Scientist: The target is a hemerythrin domain-containing protein from Neisseriaceae, and the site of interest is mostly helical. It poses an awkward chemical problem: arginines and lysines crowd around small greasy patches, with serines, a histidine and an asparagine in between. A binder has to satisfy the charge without giving up the burial. The target's sequence is: MKRHPALQDFSREHHTALSLANRIRKQPQADHQADIERHRDELLQHFDAEEQQFLPYWPQLPIALQQRFAAEHAELRRLLAQTPADAAQLAELLTAHVRFEERELFNAIQDLLPPAATS

Colleague: The binder is a 92-residue helical miniprotein, which starts without a trustworthy modelled position on the target. Everything reported here, poses and outcomes alike, is computed; no change in binding has been measured. The starting sequence is: QPELSKEEYEELKEKAKEKFKEYLEKYKKKFIEEYGVSEEAYDEAIKEQMENFDEFLEVIEPYPNEEGFDYYYDIVAEGAKEDFKEQLSLAQ

Predicted structure:
């Protein structure tokens, strides 16, 4: 099933997030501070944009999805604000969060969005 | 459009990964010169991108039709190119 046009930019941004997480996971003893800082604003903007995009549909989402989305965004914001960075925790949660969104949340949101002209 | 079998999906995924790898190998000299990275750093960056590419393609639902797969491939490939170039910039 094609990803709804309203979600496509988020899916593209998830690739960048996963790439960062994978760099951290593969060299956990390296200093990732600069790499994390380079992506911090982009990730924070991504979370803000998702929250704004989903706002009109929020009451219609299953409560479990709502709670997980909100909790993981809050924890990711906390980890991104942390100095020095806890790179291992950030990589773990970022990976889990992207998979949650792509496999569960976006499918639920897609059912609530207006039909795409191309589908 | 008929849904892909599991075997058909895996074949398309492997073909897409090879297509993207071929792109990275085709432009190797150009990107090495442009970004000032060693051949070893470039090859390591390719390995990382193949793993990232594979992981992201696995978030696609197991049985999309072929048209849906091509569409997700276009999204993933564009993100991967951007990410790869950023990775090379960091390796300087």
């Amino acid at each position: 099933m094609k990803r709804h046009p309203a979600l496509q930019d988020f899916s593209r941004e998830h690739h960048t997030a996963l790439s960062l997480a994978n760099r951290i996971r593969k060299q956990p003893q390296a200093d990732h501070q600069a790499d994390i800082e380079r992506h911090r604003d982009e990730l924070l903007q991504h979370f803000d944009a998702e929250e704004q995009q989903f706002l009109p549909y929020w009451p219609q989402l299953p409560i479990a999805l709502q709670q997980r989305f909100a909790a993981e965004h809050a924890e990711l914001r906390r980890l991104l604000a942390q100095t020095p960075a806890d790179a291992a925790q950030l990589a773990e949660l970022l990976t889990a969060h992207v998979r949650f969104e792509e496999r569960e949340l976006f499918n639920a949101i897609q059912d609530l969005l207006p039909p795409a002209a191309t589908s | 459009q008929p849904e892909l079998s599991k075997e058909e999906y895996e074949e398309l995924k492997e073909k897409a990964k090879e297509k993207f790898k071929e792109y990275l190998e085709k432009y190797k000299k150009k990107f090495i010169e442009e970004y000032g990275v060693s051949e070893e750093a470039y090859d390591e960056a390719i390995k990382e991108q193949m793993e990232n590419f594979d992981e992201f393609l696995e978030v696609i639902e197991p049985y999309p039709n072929e048209e849906g797969f091509d569409y997700y491939y276009d999204i993933v490939a564009e993100g991967a190119k951007e990410d790869f170039k950023e990775q090379l910039s960091l390796a300087q």

Scientist: Start near the end of the binder, in helix 3. What does aspartate in place of Glu86 do to binding strength?

Colleague: Predicted binding strength is essentially unaffected, so Glu86 stays. The swap keeps the negative charge and shortens the side chain. Asp86 has no lasting contact with the target, which fits a neutral result, though the starting pose is too uncertain for a contact-by-contact comparison.

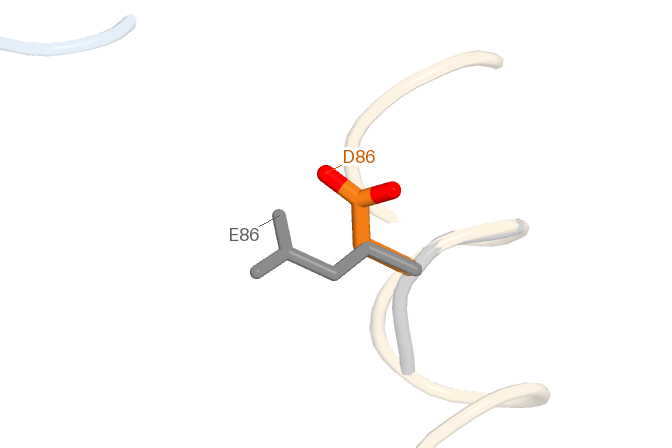
Aspartate in place of Glu86, with the old side chain in gray and the new one in orange; no target residue is close enough to be drawn. Throughout, dashed lines are the polar contacts of just the one model drawn; only those that persist from model to model count as bonds in the text.

Scientist: Now helix 2. Is lysine in place of Val59 deleterious to binding?

Colleague: Yes, it is predicted to be deleterious, and Val59 is kept. Neither version has a dependable pose, so contacts can't settle the reason. A plausible inference is charge: lysine brings a positive group to a binder facing a surface already rich in arginine and lysine.

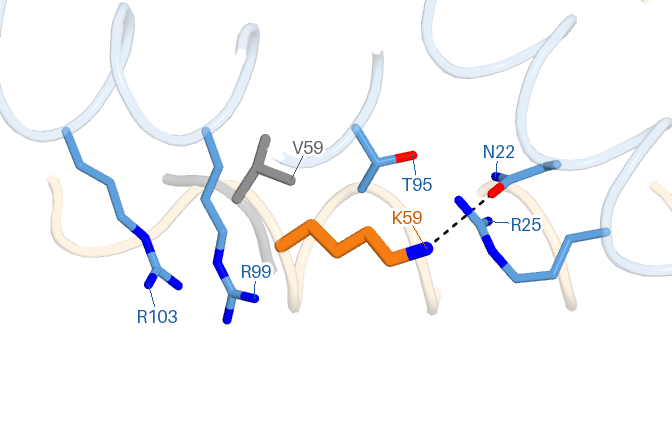
Lysine in place of Val59, shown with the target's Asn22, Arg25, Thr95, Arg99 and Arg103.

Scientist: Next, the loop between helices 2 and 3. With aspartate in place of Tyr63, is the binder tighter or looser than the best design so far?

Colleague: Tighter, by prediction, and this becomes the best design so far. Tyr63 had no reliable placement. The side chain of Asp63 is modelled hydrogen bonding to the backbone of the target's Met1 and Lys2, and it also rests against Met1. A small, acidic side chain probably suits this polar, positively charged end of the target better than a bulky aromatic ring.

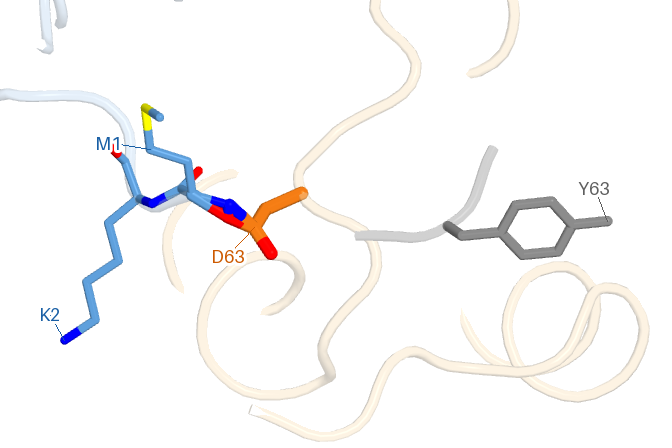
Aspartate in place of Tyr63, shown with the target's Met1 and Lys2.

Scientist: Back in helix 2, is valine in place of Glu58 favourable or unfavourable?

Colleague: Unfavourable, according to the prediction, so Glu58 remains. Before the swap, the backbone of Glu58 hydrogen bonds to the target's Arg103. Afterwards the model no longer settles on a reliable pose. Valine removes a negative charge near target arginines, which may be part of the cost.

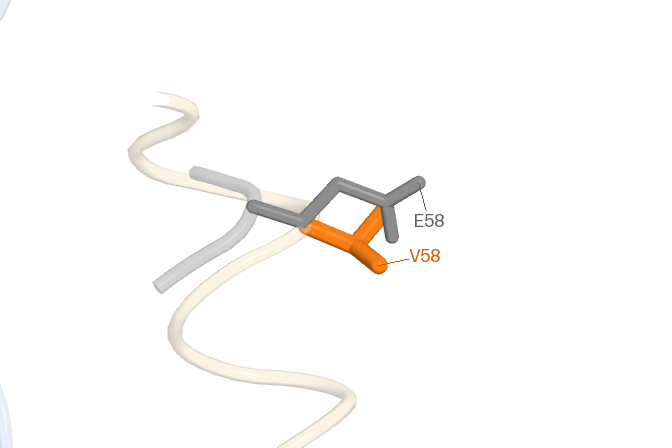
Valine in place of Glu58; no target residue is close enough to be drawn.

Scientist: Two swaps together now: threonine in place of Asn65 in the loop, and phenylalanine in place of Asp83 in helix 3. What is the net effect?

Colleague: A net gain in predicted binding, and the pair is carried forward. The local contacts don't explain it. Asp83 gives up a hydrogen bond to the target's Ser19 and a salt bridge with Arg23, while Phe83 only grazes Arg23 and Thr65 makes slight contact with Met1. Elsewhere, the binder's Glu55 gains a salt bridge with Lys26, and Phe56 now lies against Ser19 and Asn22 instead of His14. Neither swap can be credited alone.

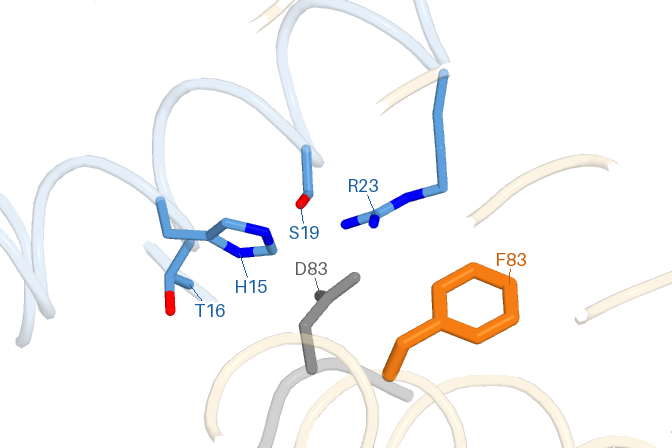
Phenylalanine in place of Asp83, shown with the target's His15, Thr16, Ser19 and Arg23.

Scientist: Another pair: aspartate in place of Glu51 in helix 2, and glutamine in place of Glu67 in helix 3. What happens to binding strength?

Colleague: Predicted binding strength decreases, and both glutamates stay. Glu51 holds a salt bridge with the target's Lys26; Asp51 has only a glancing contact there, perhaps because it is shorter. Glu67 touches Met1 and Lys2 lightly, and Gln67 keeps just a trace of Met1. The binder's Glu55 also loses its salt bridge with Lys26. The two swaps can't be separated.

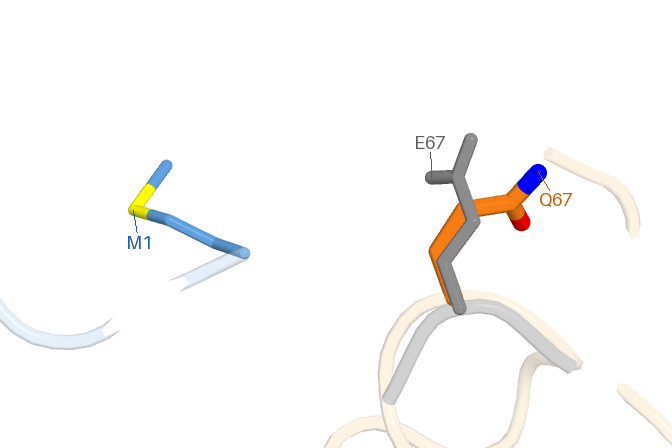
Glutamine in place of Glu67, shown with the target's Met1.

Scientist: Take position 51 by itself, then. Is phenylalanine in place of Glu51 deleterious?

Colleague: Yes, the prediction has it as deleterious, and Glu51 is retained. The salt bridge with the target's Lys26 disappears, and Phe51 finds no lasting partner. The neighbouring Glu55 also loses its contacts with Asn22 and Lys26. An aromatic ring cannot replace a negative charge beside a lysine, which is the likeliest reason.

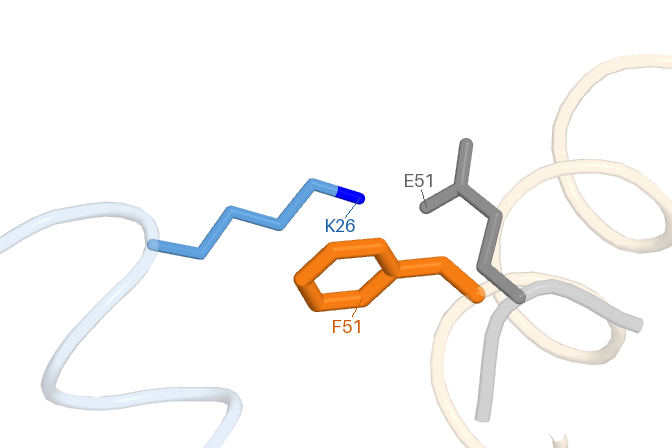
Phenylalanine in place of Glu51, shown with the target's Lys26.

Scientist: One turn further along helix 2, does arginine in place of Glu55 make a tighter or a looser binder?

Colleague: Much looser, by prediction, so Glu55 stays. Glu55 hydrogen bonds to the target's Asn22 and pairs with Lys26. Arg55 still lies against Asn22, but now sits near Arg25 with the same charge. Repulsion where there was attraction probably accounts for much of the large loss. The binder's Glu58 also loses salt bridges with Arg99 and Arg103.

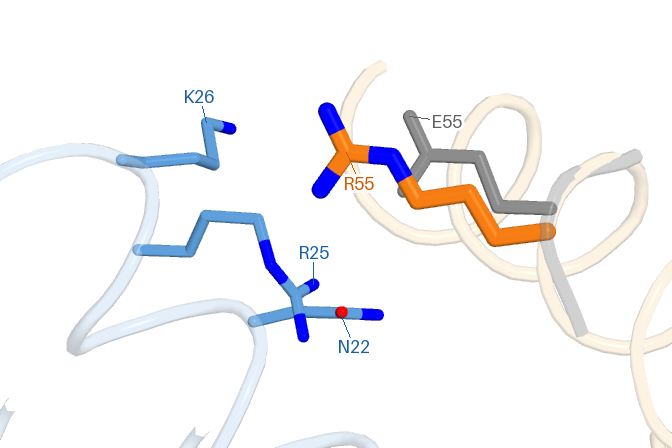
Arginine in place of Glu55, shown with the target's Asn22, Arg25 and Lys26.

Scientist: In helix 3, is alanine in place of Val76 favourable or unfavourable?

Colleague: Favourable, as predicted, and it becomes part of the best design so far. Position 76 makes only marginal contact with the target's His15 before and after. The changes lie elsewhere: the binder's Tyr72 gains a hydrogen bond and close packing with Glu102, while Glu55 loses its bond to Asn22 and its salt bridge with Lys26. Perhaps the smaller side chain lets helix 3 settle better, but these mixed contacts don't prove it.

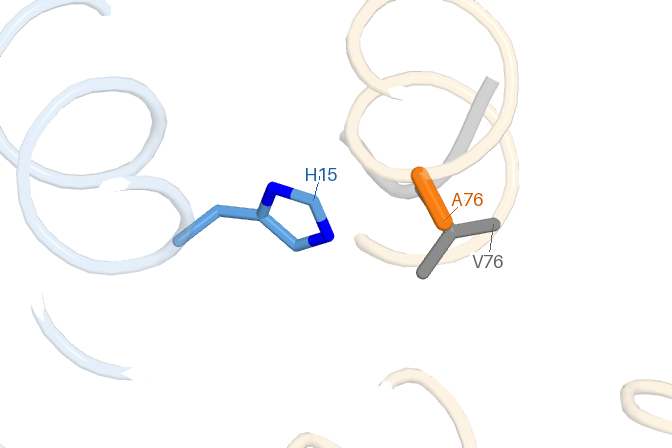
Alanine in place of Val76, shown with the target's His15.

Scientist: Position 59 again, this time staying greasy. What is the net effect of leucine in place of Val59?

Colleague: A net loss in predicted binding; Val59 is kept. Both side chains rest on the target's Leu18, Thr95 and Arg99, while the backbone hydrogen bond at this position moves from Arg103 to Arg99. Farther away, the binder's Asp63 loses its contacts with Met1. Leucine's extra bulk may disturb the fit, since greasiness itself is preserved.

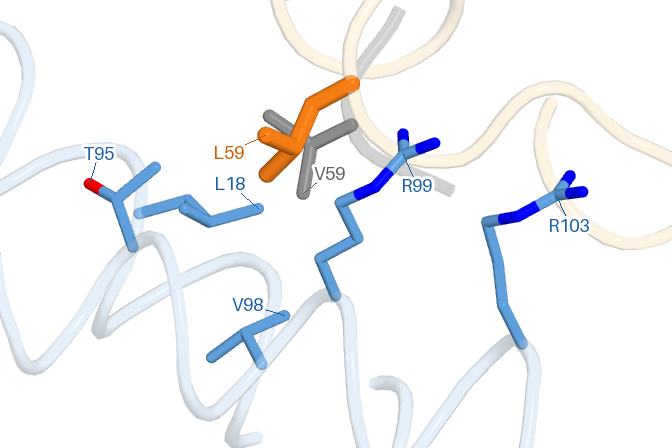
Leucine in place of Val59, shown with the target's Leu18, Thr95, Val98, Arg99 and Arg103.

Scientist: Two swaps in helix 3: serine in place of Ile75 and aspartate in place of Glu78. How does binding strength respond?

Colleague: Predicted binding strength falls sharply, and neither swap is kept. Ile75 covers the target's Ser11, Arg12 and His15, whereas Ser75 reaches only Arg12. Glu78 forms a salt bridge with Arg12 that Asp78 doesn't make. Lost greasy surface and a shortened acid could both contribute, but their shares are unknown.

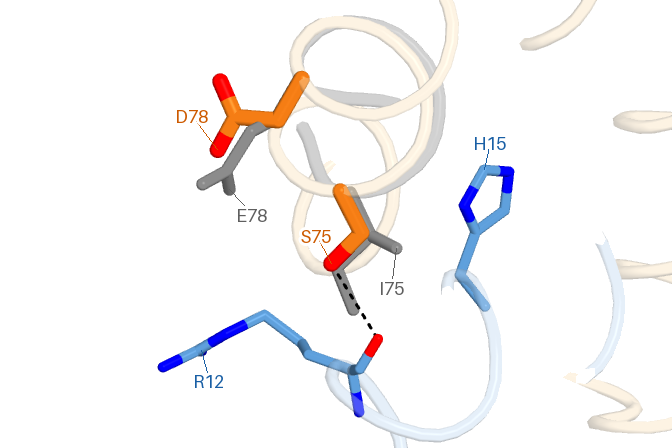
Serine in place of Ile75 and aspartate in place of Glu78, shown with the target's Arg12 and His15.

Scientist: If position 75 stays greasy, is leucine in place of Ile75 still deleterious?

Colleague: Yes, deleterious by prediction, though less severely than the previous pair. Ile75 remains. Leu75 keeps its packing on the target's Ser11 and Arg12 but loses His15, and the binder's Tyr72 loses its hydrogen bond to Glu102. Leucine is as greasy as isoleucine, so side-chain shape seems to matter here.

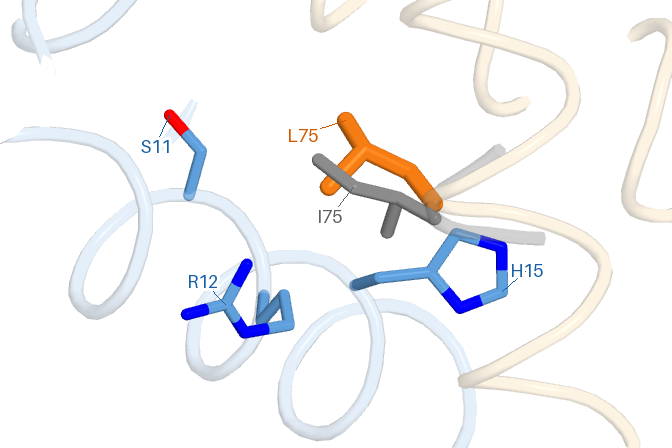
Leucine in place of Ile75, shown with the target's Ser11, Arg12 and His15.

Scientist: Tyr72 keeps coming up. Relative to the best design so far, is the version with methionine in place of Tyr72 tighter or looser?

Colleague: Looser, the prediction says, so the tyrosine in helix 3 stays. Tyr72 hydrogen bonds to the target's Arg3 and Glu102 and packs against Glu102. Met72 has no lasting contact. Methionine lacks the hydroxyl group and the ring, a reasonable explanation for the loss. The binder's Glu78 also drops its salt bridge with Arg12.

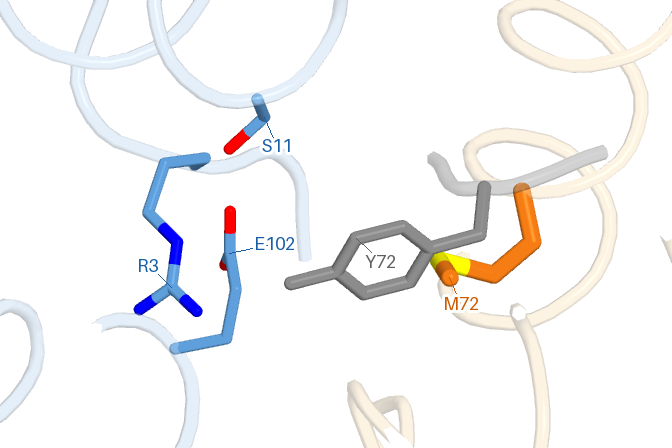
Methionine in place of Tyr72, shown with the target's Arg3, Ser11 and Glu102.

Scientist: And its neighbour in helix 3: is leucine in place of Tyr71 favourable or unfavourable?

Colleague: Neither; it looks neutral in the predictions, and Tyr71 is retained. Tyr71 lies against the target's Arg3, Gln8 and Ser11 and hydrogen bonds to Ser11. Leu71 loses Ser11 but covers Lys2, Arg3 and Gln8. That remaining greasy contact may compensate, even though the binder's Tyr72 loses its contacts with Glu102.

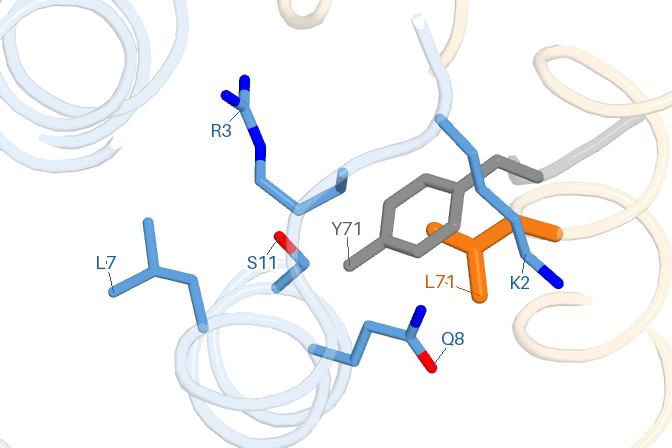
Leucine in place of Tyr71, shown with the target's Lys2, Arg3, Leu7, Gln8 and Ser11.

Scientist: Return to position 58 in helix 2. What is the net effect of leucine in place of Glu58?

Colleague: A large net loss in predicted binding, and Glu58 stays. The whole pose shifts. The backbone hydrogen bond at this position moves from the target's Arg103 to Arg99, and the binder's Tyr71 and Tyr72 lose contacts with Gln8, Ser11 and Glu102. As with valine here, a greasy side chain replaces an acid near arginines, which probably contributes.

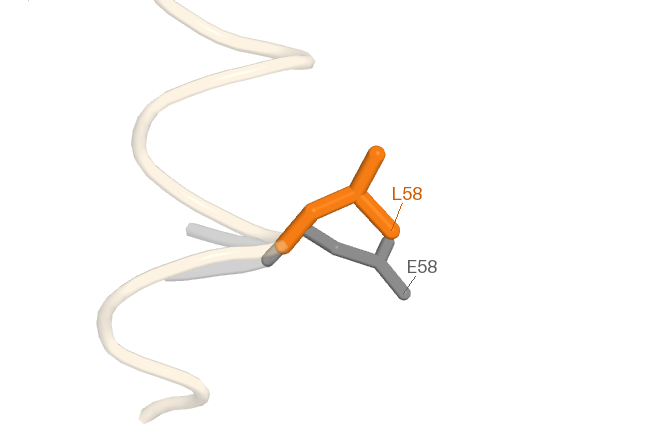
Leucine in place of Glu58; no target residue is close enough to be drawn.

Scientist: At the start of helix 3, how does methionine in place of Gly68 affect binding strength?

Colleague: Predicted binding strength increases, and Met68 is carried forward. Gly68 brushes the target's Met1; Met68 adds only a faint contact with Arg3. Elsewhere, the binder's Ile60 now packs against Leu18 and Glu61 gains a salt bridge with Arg99, while Glu58 loses its backbone bond to Arg103. The larger side chain may help the binder settle, but its own contacts are too slight to explain the gain.

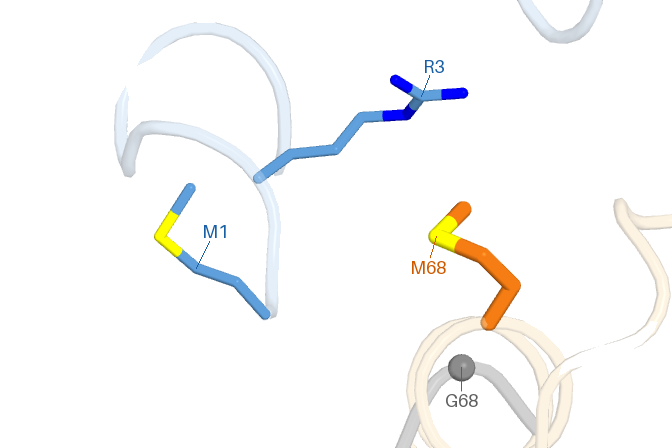
Methionine in place of Gly68, shown with the target's Met1 and Arg3.

Scientist: Another pair: isoleucine in place of Glu61 in the loop, and glutamate in place of Tyr71 in helix 3. Is it deleterious?

Colleague: Yes, strongly so by prediction, and both original residues stay. Glu61 packs on the target's Arg99 and Arg103, with a salt bridge to the first and a backbone hydrogen bond to the second; Ile61 keeps only a faint touch of Arg103. Tyr71 covers Lys2, Arg3, Gln8 and Ser11, while Glu71 reaches only Lys2. The pose shifts too. Losing an acid beside arginines and a broad contact surface may both hurt, but the pair can't be untangled.

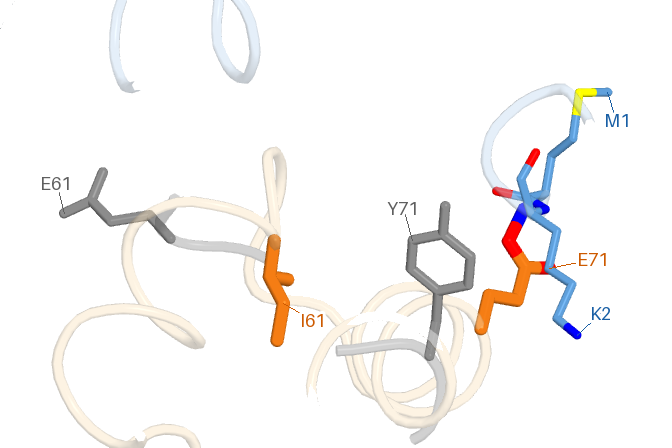
Glutamate in place of Tyr71 and isoleucine in place of Glu61, shown with the target's Met1 and Lys2.

Scientist: So which design stands as the overall best?

Colleague: The one completed by Met68, which also carries Asp63, Thr65, Ala76 and Phe83. It is predicted to bind far better than the start, with a confident modelled interface. Its sequence is: QPELSKEEYEELKEKAKEKFKEYLEKYKKKFIEEYGVSEEAYDEAIKEQMENFDEFLEVIEPDPTEEMFDYYYDIAAEGAKEFFKEQLSLAQ

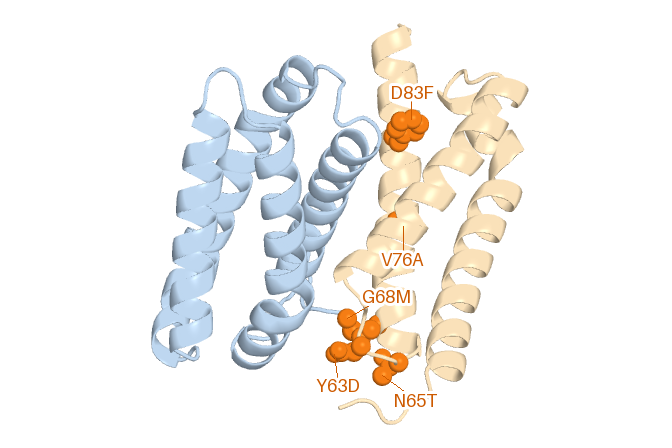
The whole final complex, with the target in pale blue, the binder in pale orange and the side chains that differ from the start as orange spheres.

Scientist: What does this target want from a binder, then?

Colleague: The predictions favor acids facing its basic residues. In helix 2, Glu51 pairs with the target's Lys26 and Glu55 with Arg25; phenylalanine at 51 and arginine at 55 both lose. Glu58 also resists greasy replacements, though its side chain has no listed contact in the final pose. Glu61 and Glu78 pair with Arg99 and Arg12, but their swaps were tried only in pairs, so their individual worth is less certain.

Scientist: And the greasy part?

Colleague: It favors side chains of the right shape, not just any grease. Val59 and Ile75 outperform leucine, and lysine at 59 also loses. Phe56 and Ile60 cover the target's Leu18, but neither was varied. Tyr72 appears to need both its ring and its polar group, while position 71 tolerates leucine.

Scientist: What should be avoided?

Colleague: Positive charge facing the arginines and lysines, and greasy replacements for the acids at 51 and 58. Small adjustments away from the main contacts can still help, as Ala76 and Met68 suggest. Asp63 helped when introduced, but its contacts are absent from the final interface, so its lasting role is unclear.